Designing a minibinder against CMP-N-acetylneuraminic acid synthetase

The target is CMP-N-acetylneuraminic acid synthetase, the enzyme that activates sialic acid for transfer to glycans. The site combines aromatic residues on strands and a helix with charged loops, and the 69-residue binder faces it with two helices. All structures and binding effects here are computed, not measured, and may be mistaken.

Target sequence: MILGVIPARGGSKGLPRKNLRILCGKPLIAWTIEAARQSKLLDRYVVSTEDPEIAEVARKYGAEVIIRPPELAKDETPTLAVLQHVLKEIPEADVVVLLQPTSPIRDPGLIDYCIKRFLDTGADSLATGFICKYVEYASPEMRKQQLRRQDIKGFFYDDGNVYVMKADLVRKGDRYGEKIERVILDKEQNIDIDDEFDFWLAEQVLKKRLGQPE

Starting binder: SEERLRRAEAALRANRATFEEKLARIRERMRRAAEAGDEDEYLDAARMEIVLYNRKAEKADILYEIFLN

A model of the two together, with the target as the first chain:
């Protein structure tokens, strides 16, 4: 059973009530709920929250809600603990798909693409992200190799948009496992809403995408 | 159009202030790690600075493409 999990706590420091803030006519969280609803490979999806208002909005948009204990809704609460709480409530899950509401930009079919790639490769975990290639000018690395920007290898950084994991690894406290699959997304989908600028930028991107019918 | 420009300018000012605040926090982490001889914490903070610049560059590219279209 492939389970989608949308974590949404009521508190946020960068943008008050971020998950409920209206983005292009819908609450921020609604974009992620609707993406999960459009998935053909998710067998079930849930919103995890402690907040009664978020729970009400999530249900309005068709999501099942799992109420989490308030001690799992603190700023320092690891995402892994939230996932483990959901898996105790839904022990039949074999695969967990983490969908963060702060990544509201997803191409049609992205969730299913990530699930299919996870299954086809036999991965233990998968994350979407981008390659970071910034190296400080005249750093020891650049001096040794006399690298040009296009020659810098870089490193992968997860963008928060989609994660796929074996549920048994999550139950054991491991999000990663041994075989890790990585999916590179375009820069628009890398948007992770943390502040007013991110929210405004996501709004501009969504307006562009919605105003361009096929 | 005039209102759209005003909103964009306000958003850019807010972004610069927020970026500088995040960068200052990362550099303070690096300074403390260096003083403590904590190499792992120093490298973790250095990687986060690289990520911050890469995300800033991506957002700038998106913004530029929006204004050109």
């Amino acid at each position: 059973m492939i389970l989608g999990v949308i974590p949404a706590r009521g508190g946020s420091k960068g943008l008050p009530r971020k998950n409920l803030r209206i983005l292009c006519g819908k609450p921020l969280i609604a974009w992620t709920i609707e993406a999960a609803r459009q998935s053909k490979l998710l067998d079930r999806y849930v919103v995890s929250t402690e907040d009664p208002e978020i729970a009400e909005v999530a249900r309005k948009y068709g999501a099942e809600v799992i109420i989490r204990p308030p001690e799992l809704a603190k700023d320092e609460t690891p995402t892994l603990a939230v996932l483990q709480h959901v898996l105790k409530e839904i022990p039949e899950a074999d695969v967990v798909v983490l969908l963060q509401p702060t990544s509201p930009i997803r191409d049609p079919g992205l969730i299913d693409y990530c699930i299919k790639r996870f299954l086809d490769t036999g991965a233990d975990s998968l994350a979407t992200g981008f390659i970071c290639k910034y190296v400080e000018y005249a750093s020891p690395e650049m001096r040794k190799q006399q690298l040009r920007r296009q020659d810098i290898k870089g490193f992968f950084y997860d963008d928060g948009n989609v994660y796929v994991m074996k549920a048994d690894l999550v139950r054991k406290g491991d999000r990663y496992g041994e075989k890790i699959e990585r999916v590179i997304l375009d820069k628009e989908q890398n948007i992770d809403i943390d502040d007013e600028f991110d929210f405004w930028l996501a709004e501009q991107v969504l307006k562009k995408r919605l105003g361009q019918p096929e | 159009s005039e209102e759209r420009l005003r909103r964009a300018e306000a958003a850019l000012r807010a972004n610069r202030a927020t970026f500088e605040e995040k960068l200052a926090r990362i550099r303070e982490r690096m300074r403390r790690a260096a003083e403590a001889g904590d190499e792992d914490e120093y490298l973790d903070a250095a990687r986060m600075e690289i990520v911050l610049y890469n995300r800033k560059a991506e957002k700038a590219d998106i913004l530029y493409e929006i204004f050109l279209n």

Each round edits the running best, initially the starting binder. Residues numbered up to 69 below are the binder's; higher numbers are the target's.

1. Lys22, in the binder's first helix, forms salt bridges with the target's Asp194 and Asp195. Does Lys22Arg give better predicted affinity than the running best has? Result: No, far poorer, with no reliable binding pose. The charge is preserved, so arginine's bulkier tip may fit these aspartates badly.

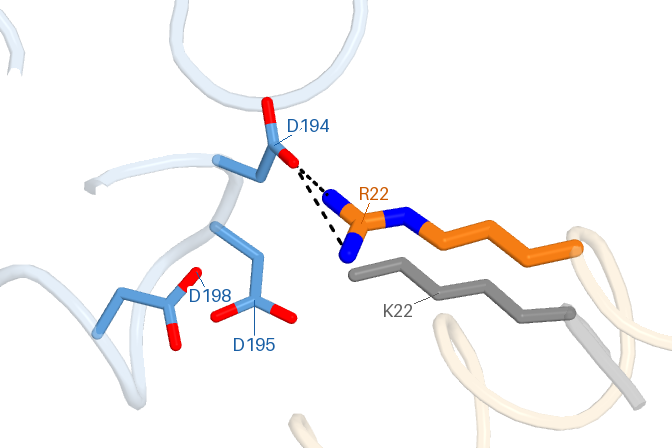
Lys22Arg near Asp194, Asp195 and Asp198, with the old side chain gray, the new one orange and target residues blue. Only one of the repeated predictions is pictured each time, with dashes for its possible hydrogen bonds; only those that persist from model to model count as bonds in the text.

2. Glu58, in the second helix, rests against Lys187 and Asn190. Is Glu58Arg predicted to improve on the running best? Result: No, it is a large step backward. The complex cannot be modelled with confidence, leaving no contacts to explain why.

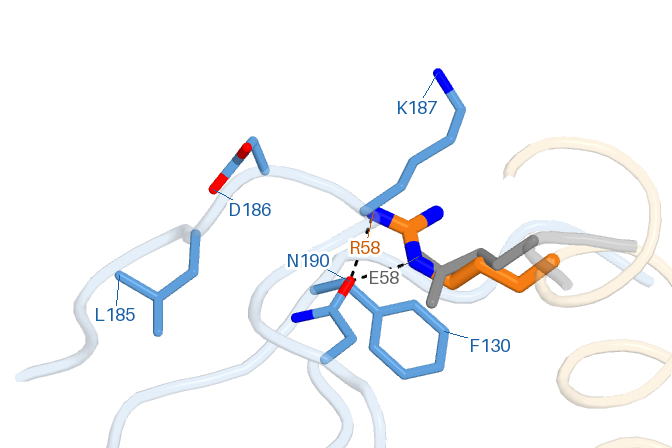
Glu58Arg near Phe130, Lys187 and Asn190.

3. Late in the second helix, Ile62 nestles among Lys187, Glu188, Ile191 and Leu201, while Ile66 touches Gln204. Is Ile62Ser/Ile66Ser favourable or unfavourable for predicted binding? Result: Strongly unfavourable, and no dependable pose emerges. Small polar serines probably give up hydrophobic packing, though neither edit can be blamed individually.

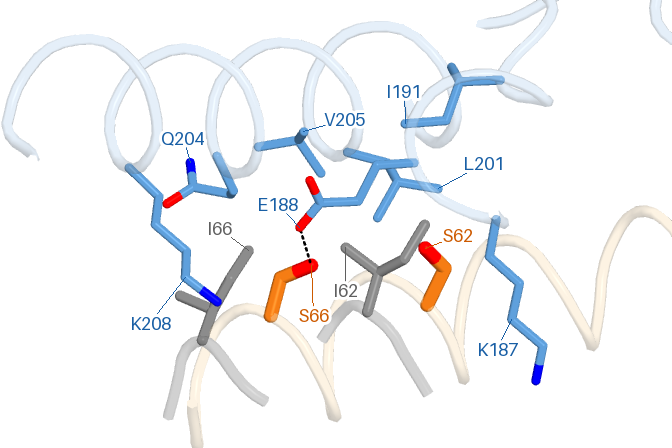
Ile62Ser/Ile66Ser near Ile191, Leu201, Gln204 and Val205.

4. On the second helix, Arg47 lies against Phe155 and Asp61 forms a salt bridge with Lys187. How does predicted affinity change with Arg47Glu/Asp61Asn? Result: It falls sharply, and the binder's placement becomes uncertain. Glutamate may suit the aromatic ring poorly, and asparagine cannot form a salt bridge; either could matter.

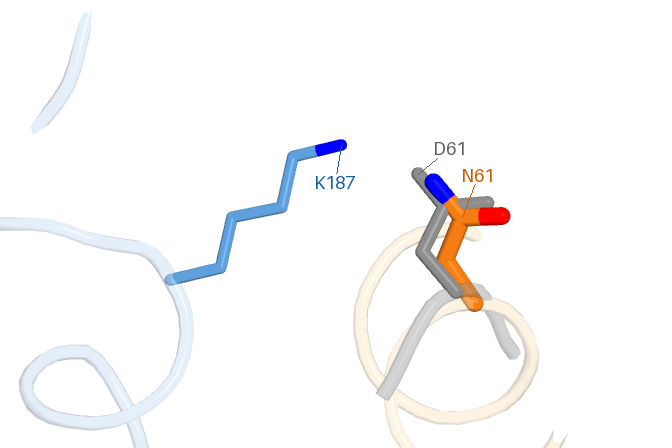
Asp61Asn beside Lys187.

5. Lys59, in the second helix, contacts Phe197 and Leu201 and pairs with Asp198. Would Lys59Phe outcompete the running best? Result: No, it is predicted to lose badly. Phenylalanine keeps both hydrophobic contacts but forfeits the salt bridge. Elsewhere Arg4 reaches Glu214, while Met48 leaves Tyr157 and Glu58 leaves Asn190. Lysine likely suits this spot because its carbon chain packs while its tip balances Asp198.

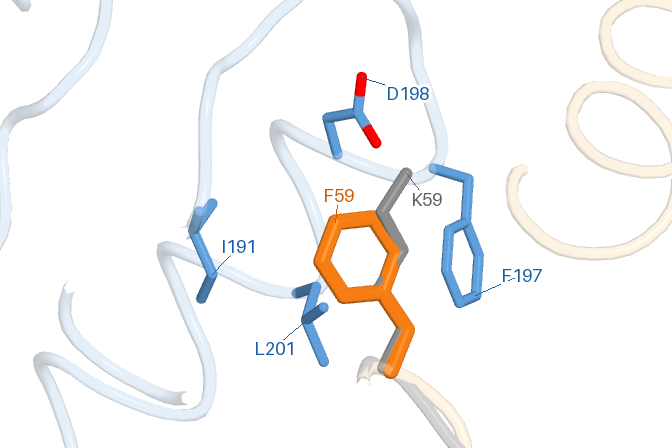
Lys59Phe near Phe197, Asp198 and Leu201.

6. Midway along the second helix, Asn54 touches Cys132 and hydrogen-bonds to the Lys133 backbone. Arg55 touches Phe130 and bonds to the backbones of Asp159 and Asn190. Does Asn54Gln/Arg55Tyr give better predicted affinity? Result: No, much poorer, without a trustworthy pose. Backbone hydrogen bonds need precise reach, which either edit may upset.

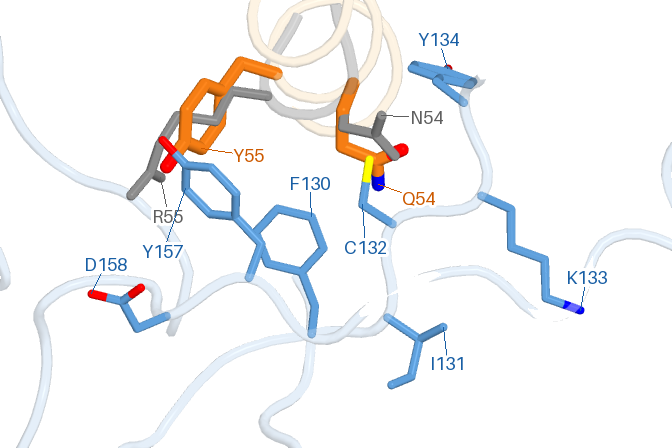
Asn54Gln/Arg55Tyr near Phe130, Cys132, Lys133 and Tyr157.

7. Arg47 leans on the target's Phe155. Is Arg47Phe predicted to be an improvement? Result: No, a major setback, with no convincing complex. Since the variant carrying glutamate here also fared badly, arginine's long, flexible, positive side chain may be what suits this ring.

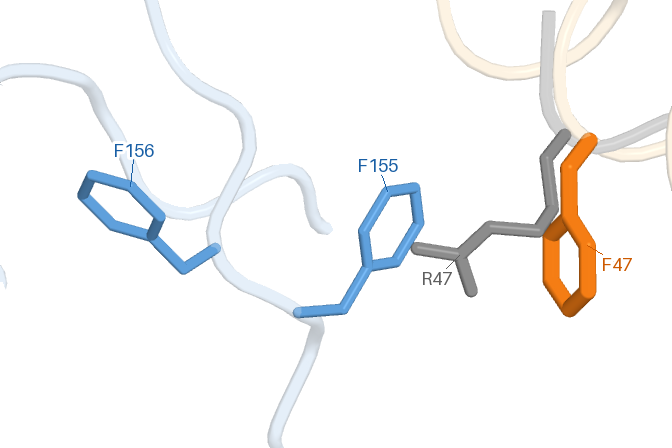
Arg47Phe near Phe155 and Phe156.

8. Glu58 contacts Lys187 and Asn190. Is Glu58Gln favourable or unfavourable for predicted binding? Result: Favourable, and it becomes the running best. Gln58 keeps both contacts, adds Phe130 and hydrogen-bonds to Asn190. Lys187 switches its salt bridge from Asp61 to Glu65, and Arg4 meets Glu214. The amide can donate a hydrogen bond where a carboxylate cannot, which probably helps.

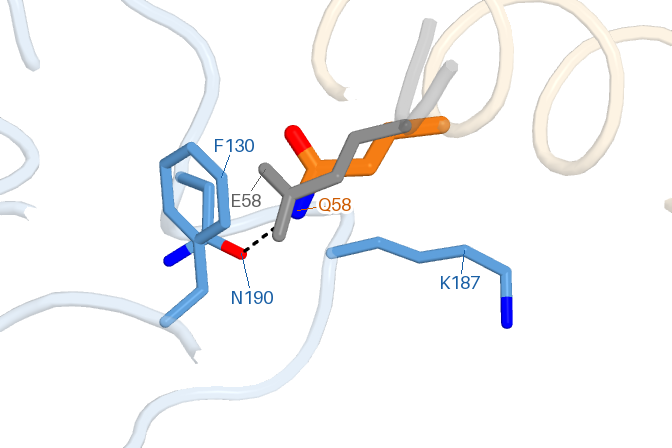
Glu58Gln near Phe130, Lys187 and Asn190.

9. Glu65, late in the second helix, now pairs with Lys187 but sits close to the like-charged Glu188. How does predicted affinity change with Glu65Asp? Result: It holds steady, so Glu65 stays. Aspartate keeps the salt bridge and avoids Glu188, suggesting that either acid serves and that the repulsion costs little.

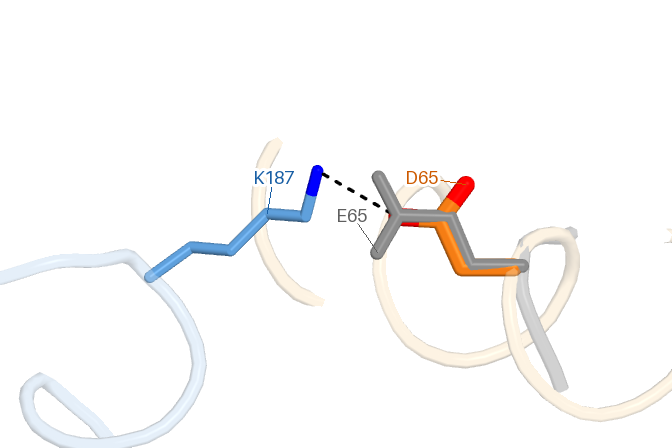
Glu65Asp beside Lys187.

10. Ile62 sits among Lys187, Glu188, Ile191 and Leu201. Would Ile62Tyr outcompete the running best? Result: No, it is expected to lose heavily, and no credible pose is found. Tyrosine may be too large for a niche that serine would underfill.

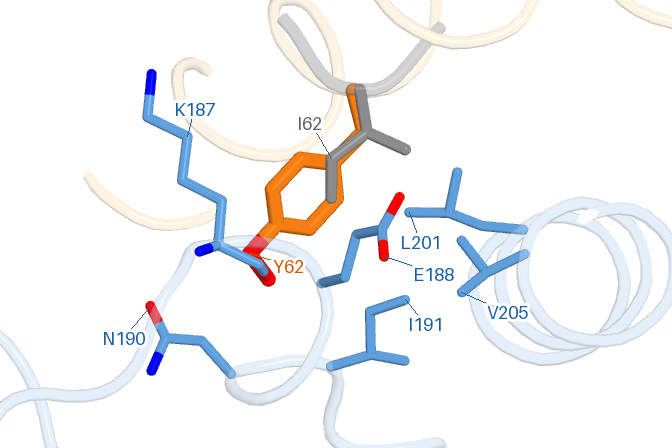
Ile62Tyr near Lys187, Glu188, Ile191 and Leu201.

11. Arg7, in the first helix, lies near the like-charged Lys207. Leu63, in the second, contacts Phe197, Trp200 and Leu201. Does Arg7Tyr/Leu63Asp give better predicted affinity? Result: No, far poorer, with the pose left uncertain. An acid against that hydrophobic patch is a plausible cause, but the tyrosine could contribute.

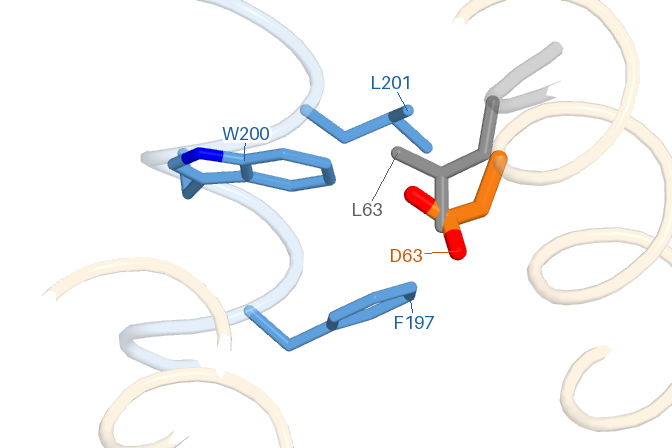
Leu63Asp near Phe197, Trp200 and Leu201.

12. Val51, in the second helix, fits against Cys132, Phe155 and Tyr157. Is Val51Met predicted to improve on the running best? Result: No, it falls far behind and has no reliable pose. Methionine is also hydrophobic, so its extra length probably crowds these strand residues.

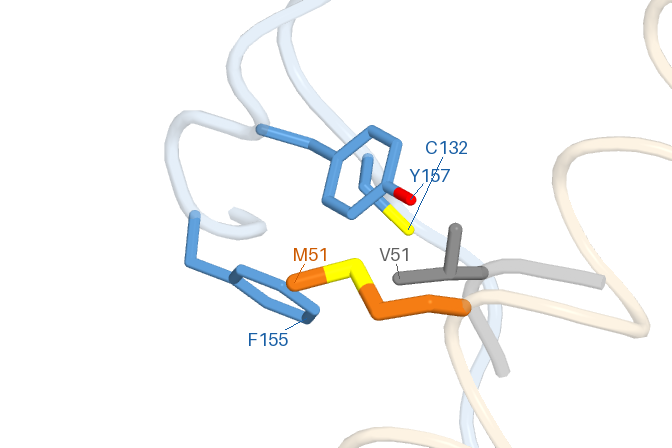
Val51Met near Cys132, Phe155 and Tyr157.

13. On the second helix, Glu49 has no lasting target contact, while Phe67 lies against Trp200 and Gln204. Is Glu49Ser/Phe67Leu favourable or unfavourable for predicted binding? Result: Unfavourable. Neither new residue holds a contact, and Ile66 loses Val205. The missing ring is the likelier cause, although the edits are not separated.

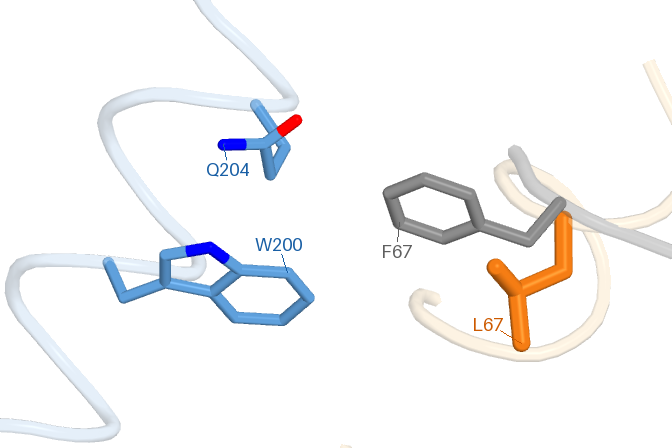
Phe67Leu near Trp200 and Gln204.

14. Leu43, early in the second helix, makes no consistent target contact; Leu63 touches Phe197, Trp200 and Leu201. How does predicted affinity change with Leu43Lys/Leu63Ile? Result: It rises, and both edits are carried forward. Lys43 stays clear of the target, and Ile63 only grazes Phe197 and Leu201. Ala14 gains Phe197 and Lys22 adds a salt bridge to Asp198, while Arg4 loses Glu214, Ala11 loses Phe197 and Thr18 loses Asp195. The first helix may settle more favourably, but neither edit can be credited alone.

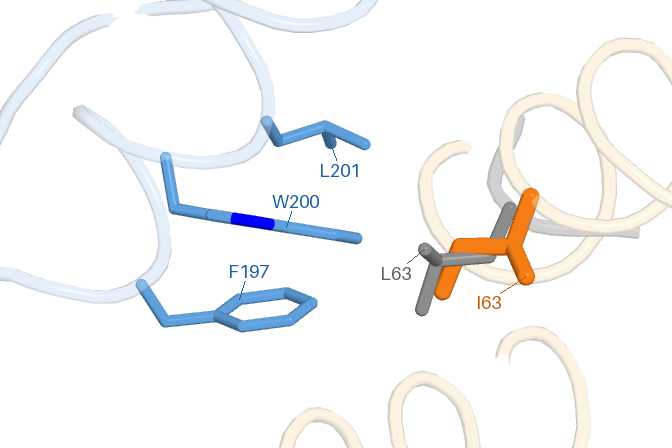
Leu63Ile near Phe197, Trp200 and Leu201.

15. Ala14, in the first helix, now touches Phe197. Would Ala14Met outcompete the running best? Result: Yes, it is predicted to, and it becomes the running best. Met14 lies against Phe197, while Lys59 loses contact with that ring. The longer, flexible side chain probably covers the aromatic surface more fully than alanine does.

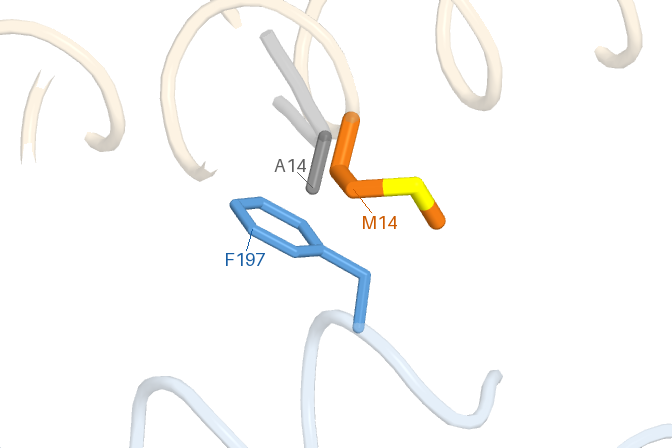
Ala14Met beside Phe197.

16. Tyr53, in the second helix, touches Tyr134 and Glu136 and hydrogen-bonds to the latter. Does Tyr53Ile give better predicted affinity? Result: No, about equal, so Tyr53 stays. Isoleucine makes no persistent contact, suggesting that these loop interactions contribute little.

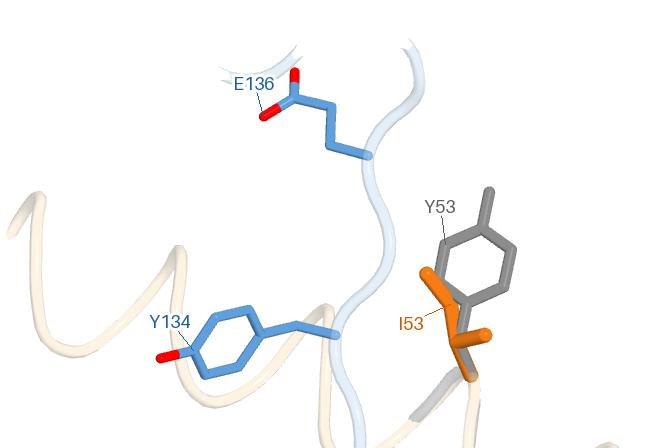
Tyr53Ile near Tyr134 and Glu136.

17. Gln58 contacts Phe130, Lys187 and Asn190, hydrogen-bonding to the last. Is Gln58Arg predicted to be an improvement? Result: No, roughly equal, and Gln58 is retained. Arginine keeps Phe130, Lys187 and the hydrogen bond, so it seems able to play the same part. Its poor showing in round 2 came before the edits at 14, 43 and 63, so its effect apparently depends on the rest of the binder.

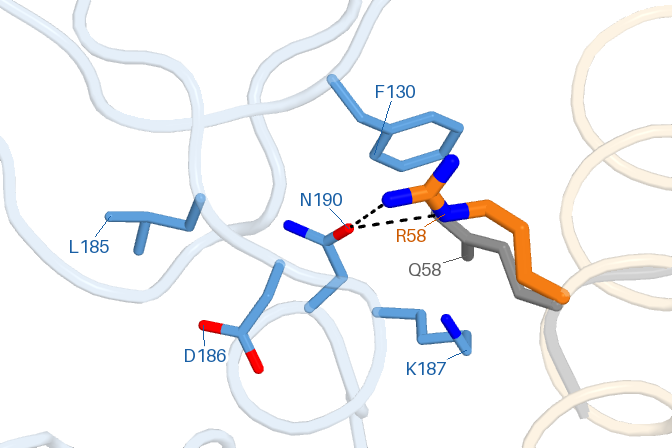
Gln58Arg near Phe130, Lys187 and Asn190.

The overall best is the round 15 design, carrying Ala14Met/Leu43Lys/Glu58Gln/Leu63Ile. It has a confidently modelled interface and is predicted to bind far better than the starting binder.

Final binder: SEERLRRAEAALRMNRATFEEKLARIRERMRRAAEAGDEDEYKDAARMEIVLYNRKAQKADIIYEIFLN

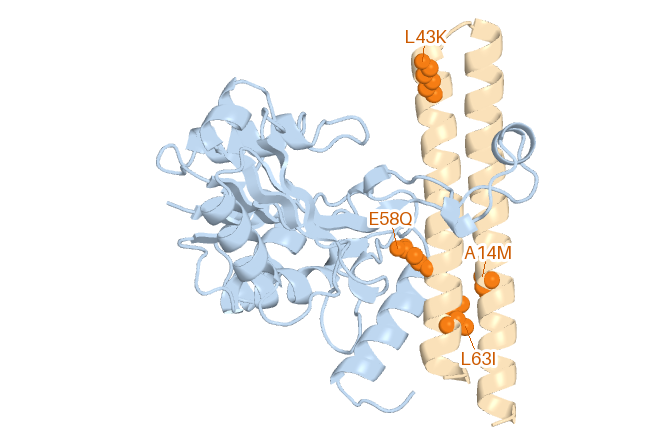
The final complex, with the target pale blue, the binder pale orange and side chains that differ from the start as orange spheres.

For the target's hydrophobic surfaces, the predictions favor well-sized side chains: compact Val51 against Cys132, Phe155 and Tyr157, Ile62 against Ile191 and Leu201, Met14 over Phe197, and probably an aromatic ring at 67 beside Trp200. Among charged and polar positions, they favor lysines at 22 and 59 facing Asp194, Asp195 and Asp198, Arg47 on Phe155, and a hydrogen-bond donor at 58 for Asn190, with glutamine the safer choice. Asn54 and Arg55, which bond to the target's backbone, look worth keeping as a pair. Position 65 accepts either acid, and 53 tolerates isoleucine.

The predictions argue against extra bulk at 22, 51 or 62 and against phenylalanine at 47 or 59. Paired edits also warn, less directly, against serines at 62 and 66 and an acid at 63.